Single mutations in a minibinder against an HNH domain-containing protein

The target was an HNH domain-containing protein from the Patescibacteria group, represented by this sequence, which may be a single domain of it: MAYKDLSKRREAHKRYYLKNKQLYRQKNIRRKKLLIDFVISLKQKPCMDCGVKYPHYVMDFDHRDRKTKLASINRMINFHSYATKKILEEIEKCDLICSNCHRIRTYCGVV

The starting design was a minibinder of 73 residues: SPEEEFDEEILKMAKKILEPVVPYLGLDKKKVIEEIEKAKNAEELLYVASKYDDELYLFAKVFFRRAEQQENQ

Co-folded model of the target and the binder:
């Protein structure tokens, strides 16, 4: 293989790598936005404990059983290594409650 | 009744949430979204989702979990 042929192969591989990296990044950005929007929509529902509707940024996902917790929902969404199915299954382990009820559960030891 | 109004509001929210998931999963937007909009209750919407895609169904199932718990569980 002539040196010029090896250089052409390196440049072709680099272009292919950069193109695929950009496509992969765009897909991850779209998926993250979809999941964030879905979570915001879930948080439009009333608190399970008090029944009051709050803005989404007041609402928490509280894991019913700490022993089965993989990670917080927000952390799982921000790391692209978690499959969408895994994130949805983790949400199913949680109760949707407002920040006040979440603090009350923590202090009173309600699991 | 307040429970029926709550169920109707939740159904409307579920449809709004599921519609952007349809194109994300690569499903036929026209066909699937039309069937989503026609659903009259949670059971029908869950059926439509399960008919087309297991992940679409999981999105719907996660959303309706509280409503099912209030009525039957």

The site lay mainly on two helical stretches of the target, which presented the nonpolar side chains of Leu34, Leu35, Phe38, Leu42, Leu88 and Ile91, bordered by charged residues such as Arg31, Lys45 and Glu92. The binder met this surface with its first and fourth helices. All structures and binding outcomes described here were computed rather than measured. Each candidate carried one mutation and was compared with the baseline, the best design up to that point.

The first candidate, F6W, enlarged an aromatic residue in the binder's first helix that rested on target Pro46. In the computational screen, it was predicted to leave binding about unchanged, and Phe6 was kept. Trp6 lay against the same proline, so the larger ring apparently found nothing more to hold.

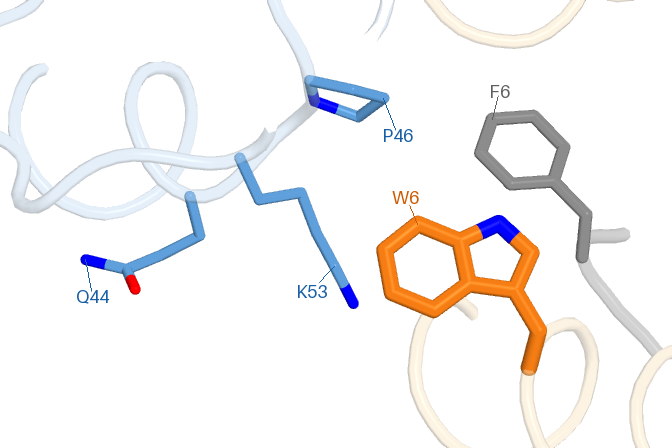
The F6W site with target Gln44, Pro46 and Lys53, showing the old side chain in gray, the new one in orange and target residues in blue. Here and below, any dashes link polar atoms that lie close in one sampled model; the description keeps to bonds found in a majority of the models.

Further along that helix, M13L replaced a methionine lying against target Gln44. The variant was expected to bind about as well as the baseline and was not adopted. Leucine preserved the contact, suggesting that either nonpolar side chain could serve there.

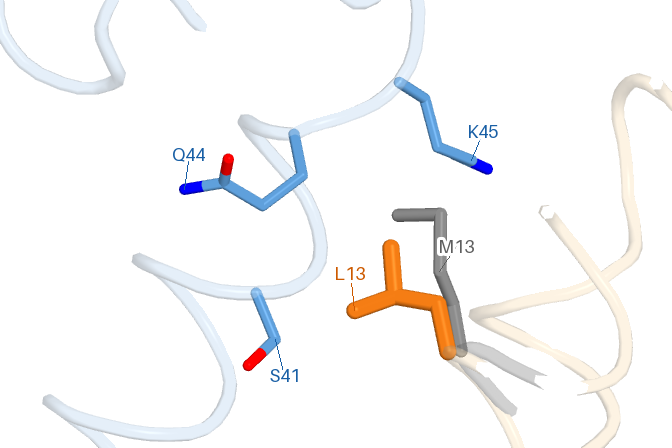
The M13L site with target Ser41, Gln44 and Lys45.

In the binder's fourth helix, F59L exchanged an aromatic ring for a branched aliphatic group where Phe59 sat among target Leu35, Phe38, Thr84 and Leu88. The variant's modelled grip was far looser than before, and Phe59 stayed. No reliable bound arrangement emerged, so new contacts could not be assigned. Leucine is hydrophobic but smaller, and probably could not fill the space occupied by the flat ring.

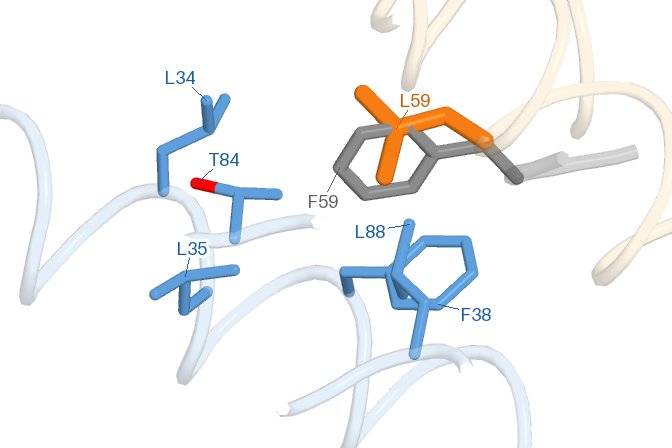
The F59L site with target Leu34, Leu35, Phe38, Thr84 and Leu88.

F59H placed an imidazole ring among the same target residues. Introduced into the binder, it gave a predicted affinity that was severely compromised, and it was discarded. The complex again could not be modelled with confidence. Histidine is flat, but its smaller, polar ring was probably ill suited to burial among leucines and a phenylalanine.

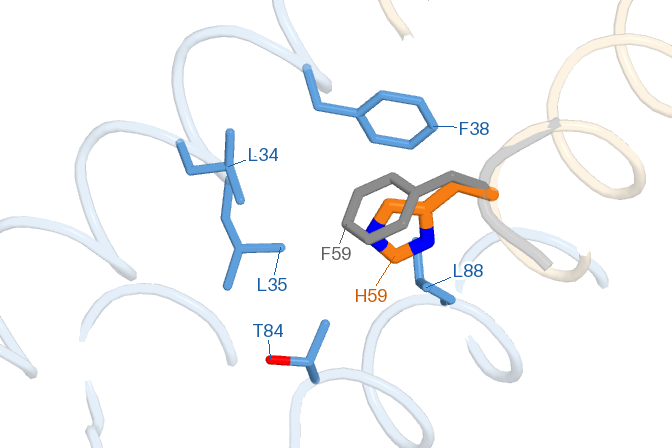
The F59H variant laid onto the earlier design's pose, with target Leu34, Leu35, Phe38, Thr84 and Leu88.

Y24V shortened a residue of the binder's first helix that leaned on target Arg31 and Leu34. It was predicted to strengthen binding and became the baseline. Val24 touched only Leu34, and the binder shifted on the target. Binder Arg65 gained a salt bridge to target Glu92, while binder Arg66 reached target Leu42 and formed a backbone hydrogen bond with target Lys45. Binder Phe6 and Met13 left their partners, and binder Lys61 lost its salt bridge to Glu92. Removing the bulky tyrosine may have let the fourth helix settle more favorably, although no single contact could be credited.

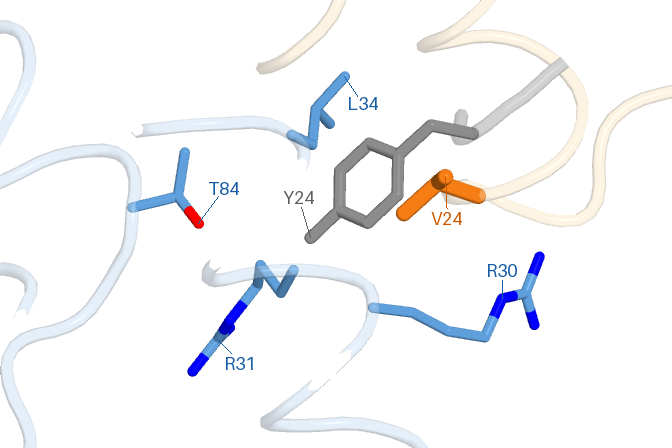
The Y24V site with target Arg30, Arg31, Leu34 and Thr84.

On this background, A67R put a long, positive side chain in the fourth helix, where alanine had only grazed target Lys45. The variant was computed to bind worse, and Ala67 was retained. Arg67 found no lasting partner, and the binder moved again. Binder Glu9 gained a salt bridge to target Lys53, among other changes, but the contacts recently acquired by Arg65 and Arg66 disappeared. Added bulk and positive charge near target Lys45 may have caused the displacement.

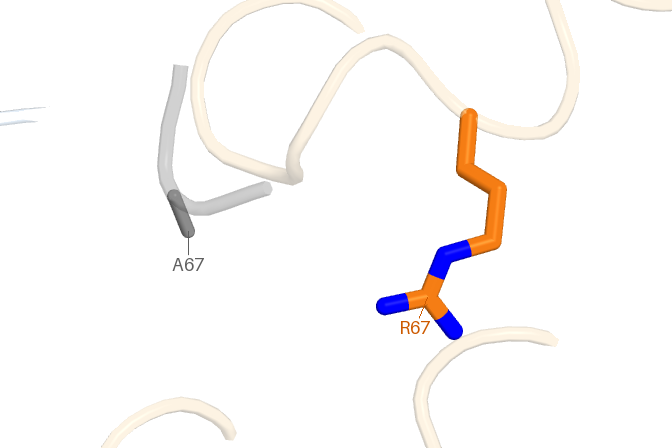
The A67R site, with the old binder laid onto the new pose.

F59V returned to binder Phe59, which now touched target Leu34 as well as Leu35, Phe38, Thr84 and Leu88. The predicted hold on the target was much weaker, so the baseline stood. No dependable binding geometry was found, and valine was presumably too short to span these residues.

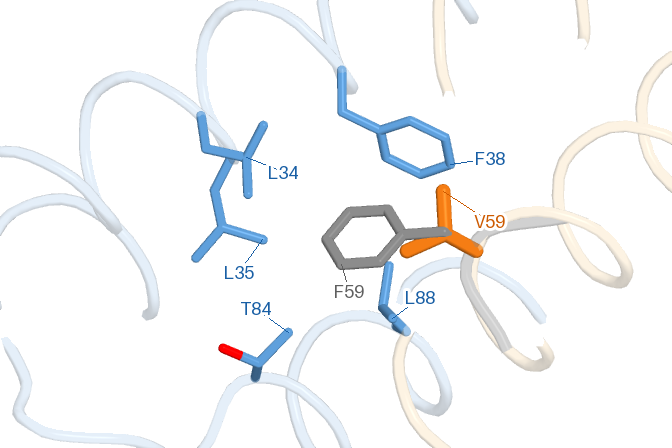
The F59V variant laid onto the earlier design's pose, with target Leu34, Leu35, Phe38, Thr84 and Leu88.

F59I offered the same patch a somewhat longer branched side chain in place of the ring. Computed affinity fell sharply, and the mutation was dropped. The binder's placement was again uncertain. Together with leucine and valine, isoleucine suggested that hydrophobicity alone was insufficient here, and that size and shape also mattered.

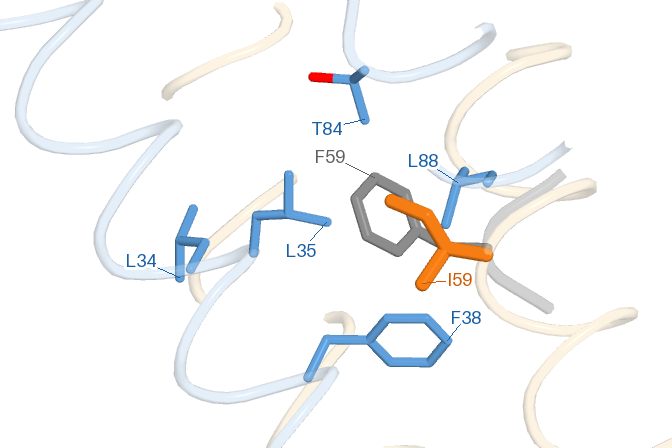
The F59I site with target Leu34, Leu35, Phe38, Thr84 and Leu88.

Q73Y altered the binder's C-terminal residue, which lay in a loop against target Met48. The screen predicted weaker binding, and Gln73 was kept. Tyr73 made no persistent contact with the target, so the mutation seemed to give up an interaction without supplying another.

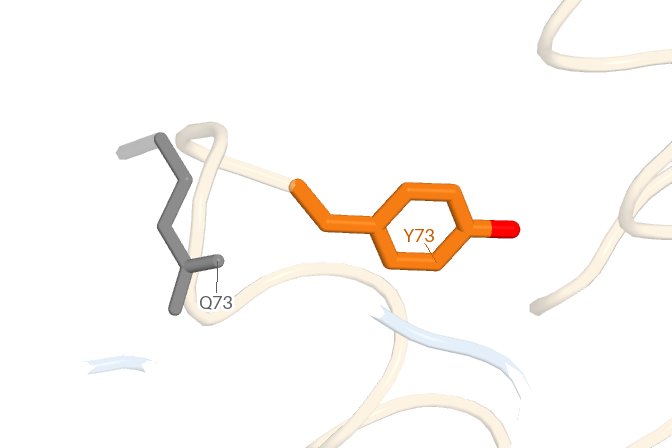
The Q73Y site, with the old binder laid onto the new pose.

L58M introduced a more flexible side chain where Leu58, in the binder's fourth helix, met target Lys85 and Leu88. The variant was expected to bind about equally well and was not carried forward. Met58 retained only the contact with Leu88, which implied that the one with Lys85 contributed little.

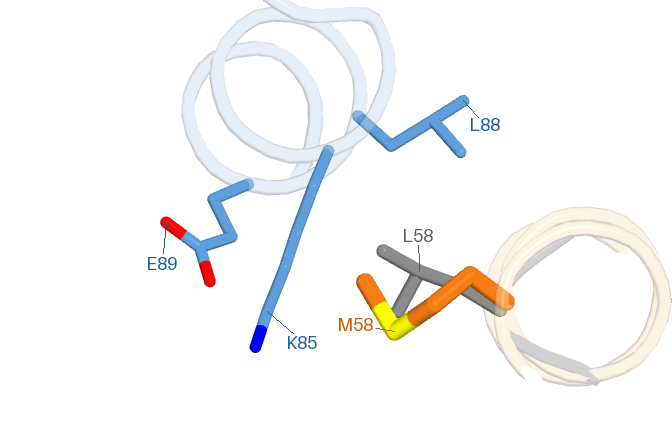
The L58M site with target Lys85, Leu88 and Glu89.

R66I removed a charged residue from the fourth helix. Binder Arg66 lay against target Leu42, Phe61 and Ile91, hydrogen bonded to the backbone of target Ile91 and Cys94, and formed a salt bridge with Glu92. It also made a backbone hydrogen bond to target Lys45, whose positive charge was close to its own. The variant's modelled grip was tighter than before, and R66I joined Y24V in the baseline.

Ile66 nestled against target Leu42, Ile91 and Leu96. Binder Val62 gained contact with Ile91, and binder Lys61 recovered its salt bridge to Glu92 as Arg65 lost its own. A compact hydrocarbon probably suited this largely nonpolar surface because it avoided both the repulsion from Lys45 and the cost of stripping water from a charge, costs that the arginine's polar bonds may not have repaid.

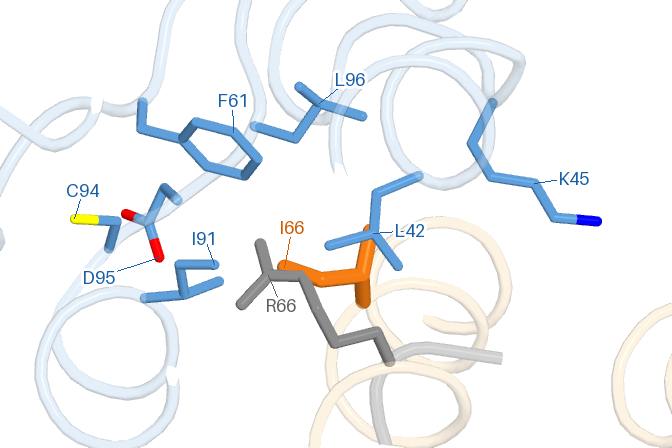
The R66I site with target Leu42, Lys45, Phe61, Ile91, Cys94, Asp95 and Leu96.

K61R exchanged one positive residue for another where binder Lys61 lay against target Glu92 and paired with its charge. The mutation gave an improved predicted affinity and was added to the baseline. Arg61 kept the salt bridge, while binder Arg65 regained its own bridge to Glu92 and no longer sat near the like charge of target Arg64. The gain may have reflected the ability of arginine's broad guanidinium group to pair with a carboxylate, along with a better arrangement of nearby charges.

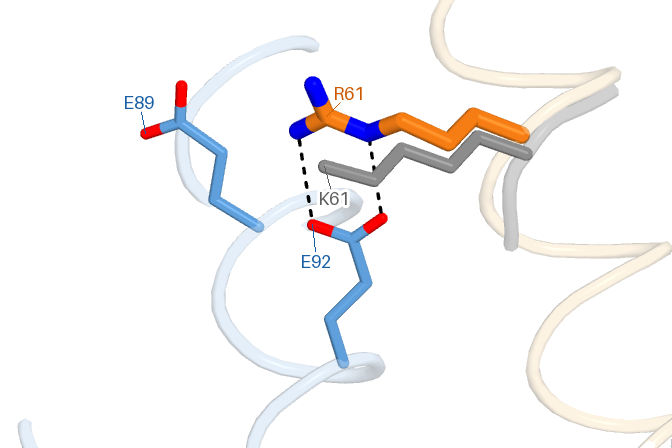
The K61R site with target Glu89 and Glu92.

R61Y then substituted a neutral aromatic residue for the arginine paired with target Glu92. It was predicted to weaken binding, and Arg61 remained. Tyr61 scarcely reached the glutamate, and binder Val62 also lost contact with it, although binder Phe63 gained contact with target Phe38. Loss of the charge pair was the likeliest explanation.

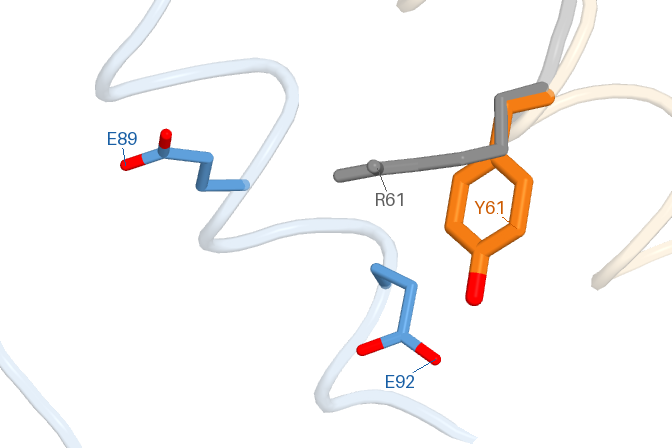
The R61Y site with target Glu89 and Glu92.

L25F enlarged a residue in the binder's first helix that had no consistent contact with the target. The variant was computed to bind less well and was set aside. Phe25 did not engage the target either, and its neighbor Val24 lost contact with target Leu34. The effect was probably indirect, perhaps through altered packing within the binder.

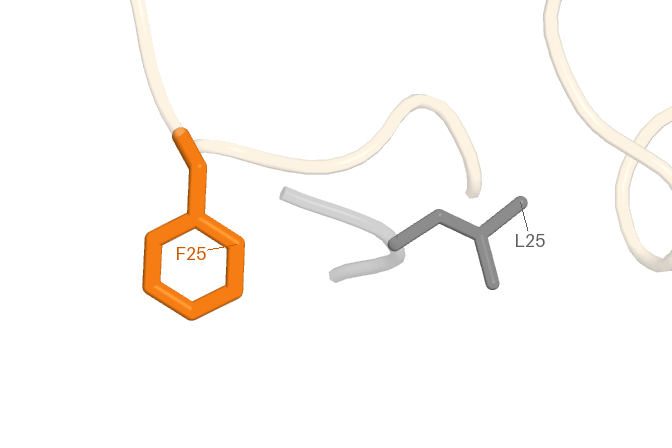
The L25F site, with the old binder laid onto the new pose.

One helical turn away, V21L lengthened a binder side chain resting on target Leu34. The predicted grip was looser than before, so Val21 was kept. Leu21 still touched Leu34, but binder Phe59 no longer did, while binder Phe63 met target Phe38. The extra bulk may have held Leu34 away from the ring at position 59.

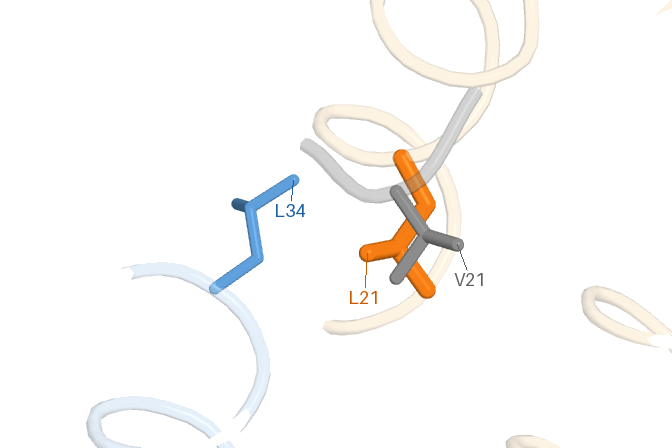
The V21L site with target Leu34.

F59Y added a hydroxyl group to the binder ring seated among target Leu34, Leu35, Phe38, Thr84 and Leu88. Computed affinity was essentially conserved, and the baseline kept phenylalanine. Tyr59 maintained all of these contacts. Set against the aliphatic and histidine variants, this suggested that the patch required a six-membered aromatic ring and could accommodate a hydroxyl at its tip.

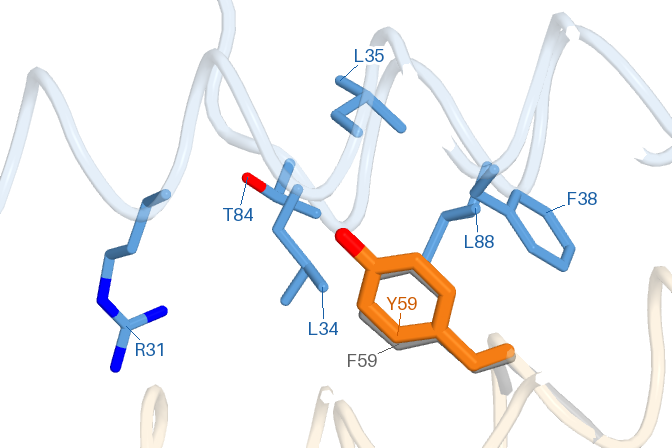
The F59Y site with target Arg31, Leu34, Leu35, Phe38, Thr84 and Leu88.

R65S put a small, neutral residue in the fourth helix in place of an arginine that lay along target Glu92 and formed a salt bridge with it. The screen predicted little change in binding, and the baseline stood. Ser65 only brushed the glutamate. This salt bridge therefore appeared dispensable, possibly because binder Arg61 already paired with the same charge.

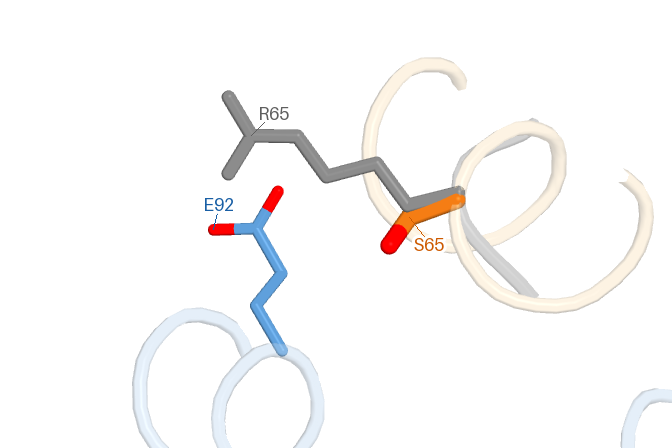
The R65S site with target Glu92.

R65K replaced the same partner of target Glu92 while preserving its positive charge. The variant was expected to bind about as well, and Arg65 was retained. Lys65 touched Glu92 without forming a salt bridge and came near the like charge of target Arg64, a further indication that the position was tolerant.

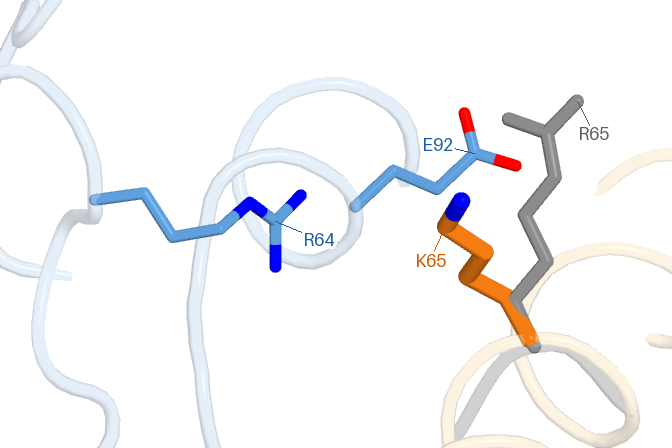
The R65K site with target Arg64 and Glu92.

The best design overall combined Y24V, R66I and K61R. It was predicted to bind far better than the starting design, and its interface was modelled with confidence. Its sequence was: SPEEEFDEEILKMAKKILEPVVPVLGLDKKKVIEEIEKAKNAEELLYVASKYDDELYLFARVFFRIAEQQENQ

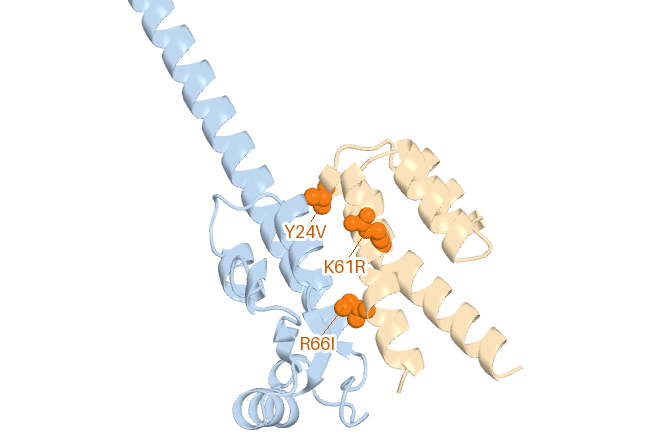
The whole final complex, with the target in pale blue, the binder in pale orange and the side chains that differ from the start as orange spheres.

Taken together, the predictions favored a nonpolar interface carried chiefly by the binder's fourth helix. Position 59 was the most sensitive of those tested, calling for phenylalanine or tyrosine against target Leu34, Leu35, Phe38, Thr84 and Leu88. At position 66, isoleucine was preferred to arginine against target Leu42, Ile91 and Leu96. Position 61 favored a positive partner for target Glu92, with arginine ahead of lysine, and in the first helix, small valines at positions 21 and 24 suited target Leu34. Binder Val62 and Phe63 extended the nonpolar face, and binder Gln69 and Gln70 hydrogen bonded to the target backbone, although these were never varied. Positions 6, 13, 58 and 65 tolerated the mutations tried.

The predictions weighed most heavily against aliphatic residues or histidine at binder position 59. They also disfavored tyrosine at 61 or 73, arginine at 67, and bulkier side chains at 21, 24 and 25, where compact packing appeared to serve this target better.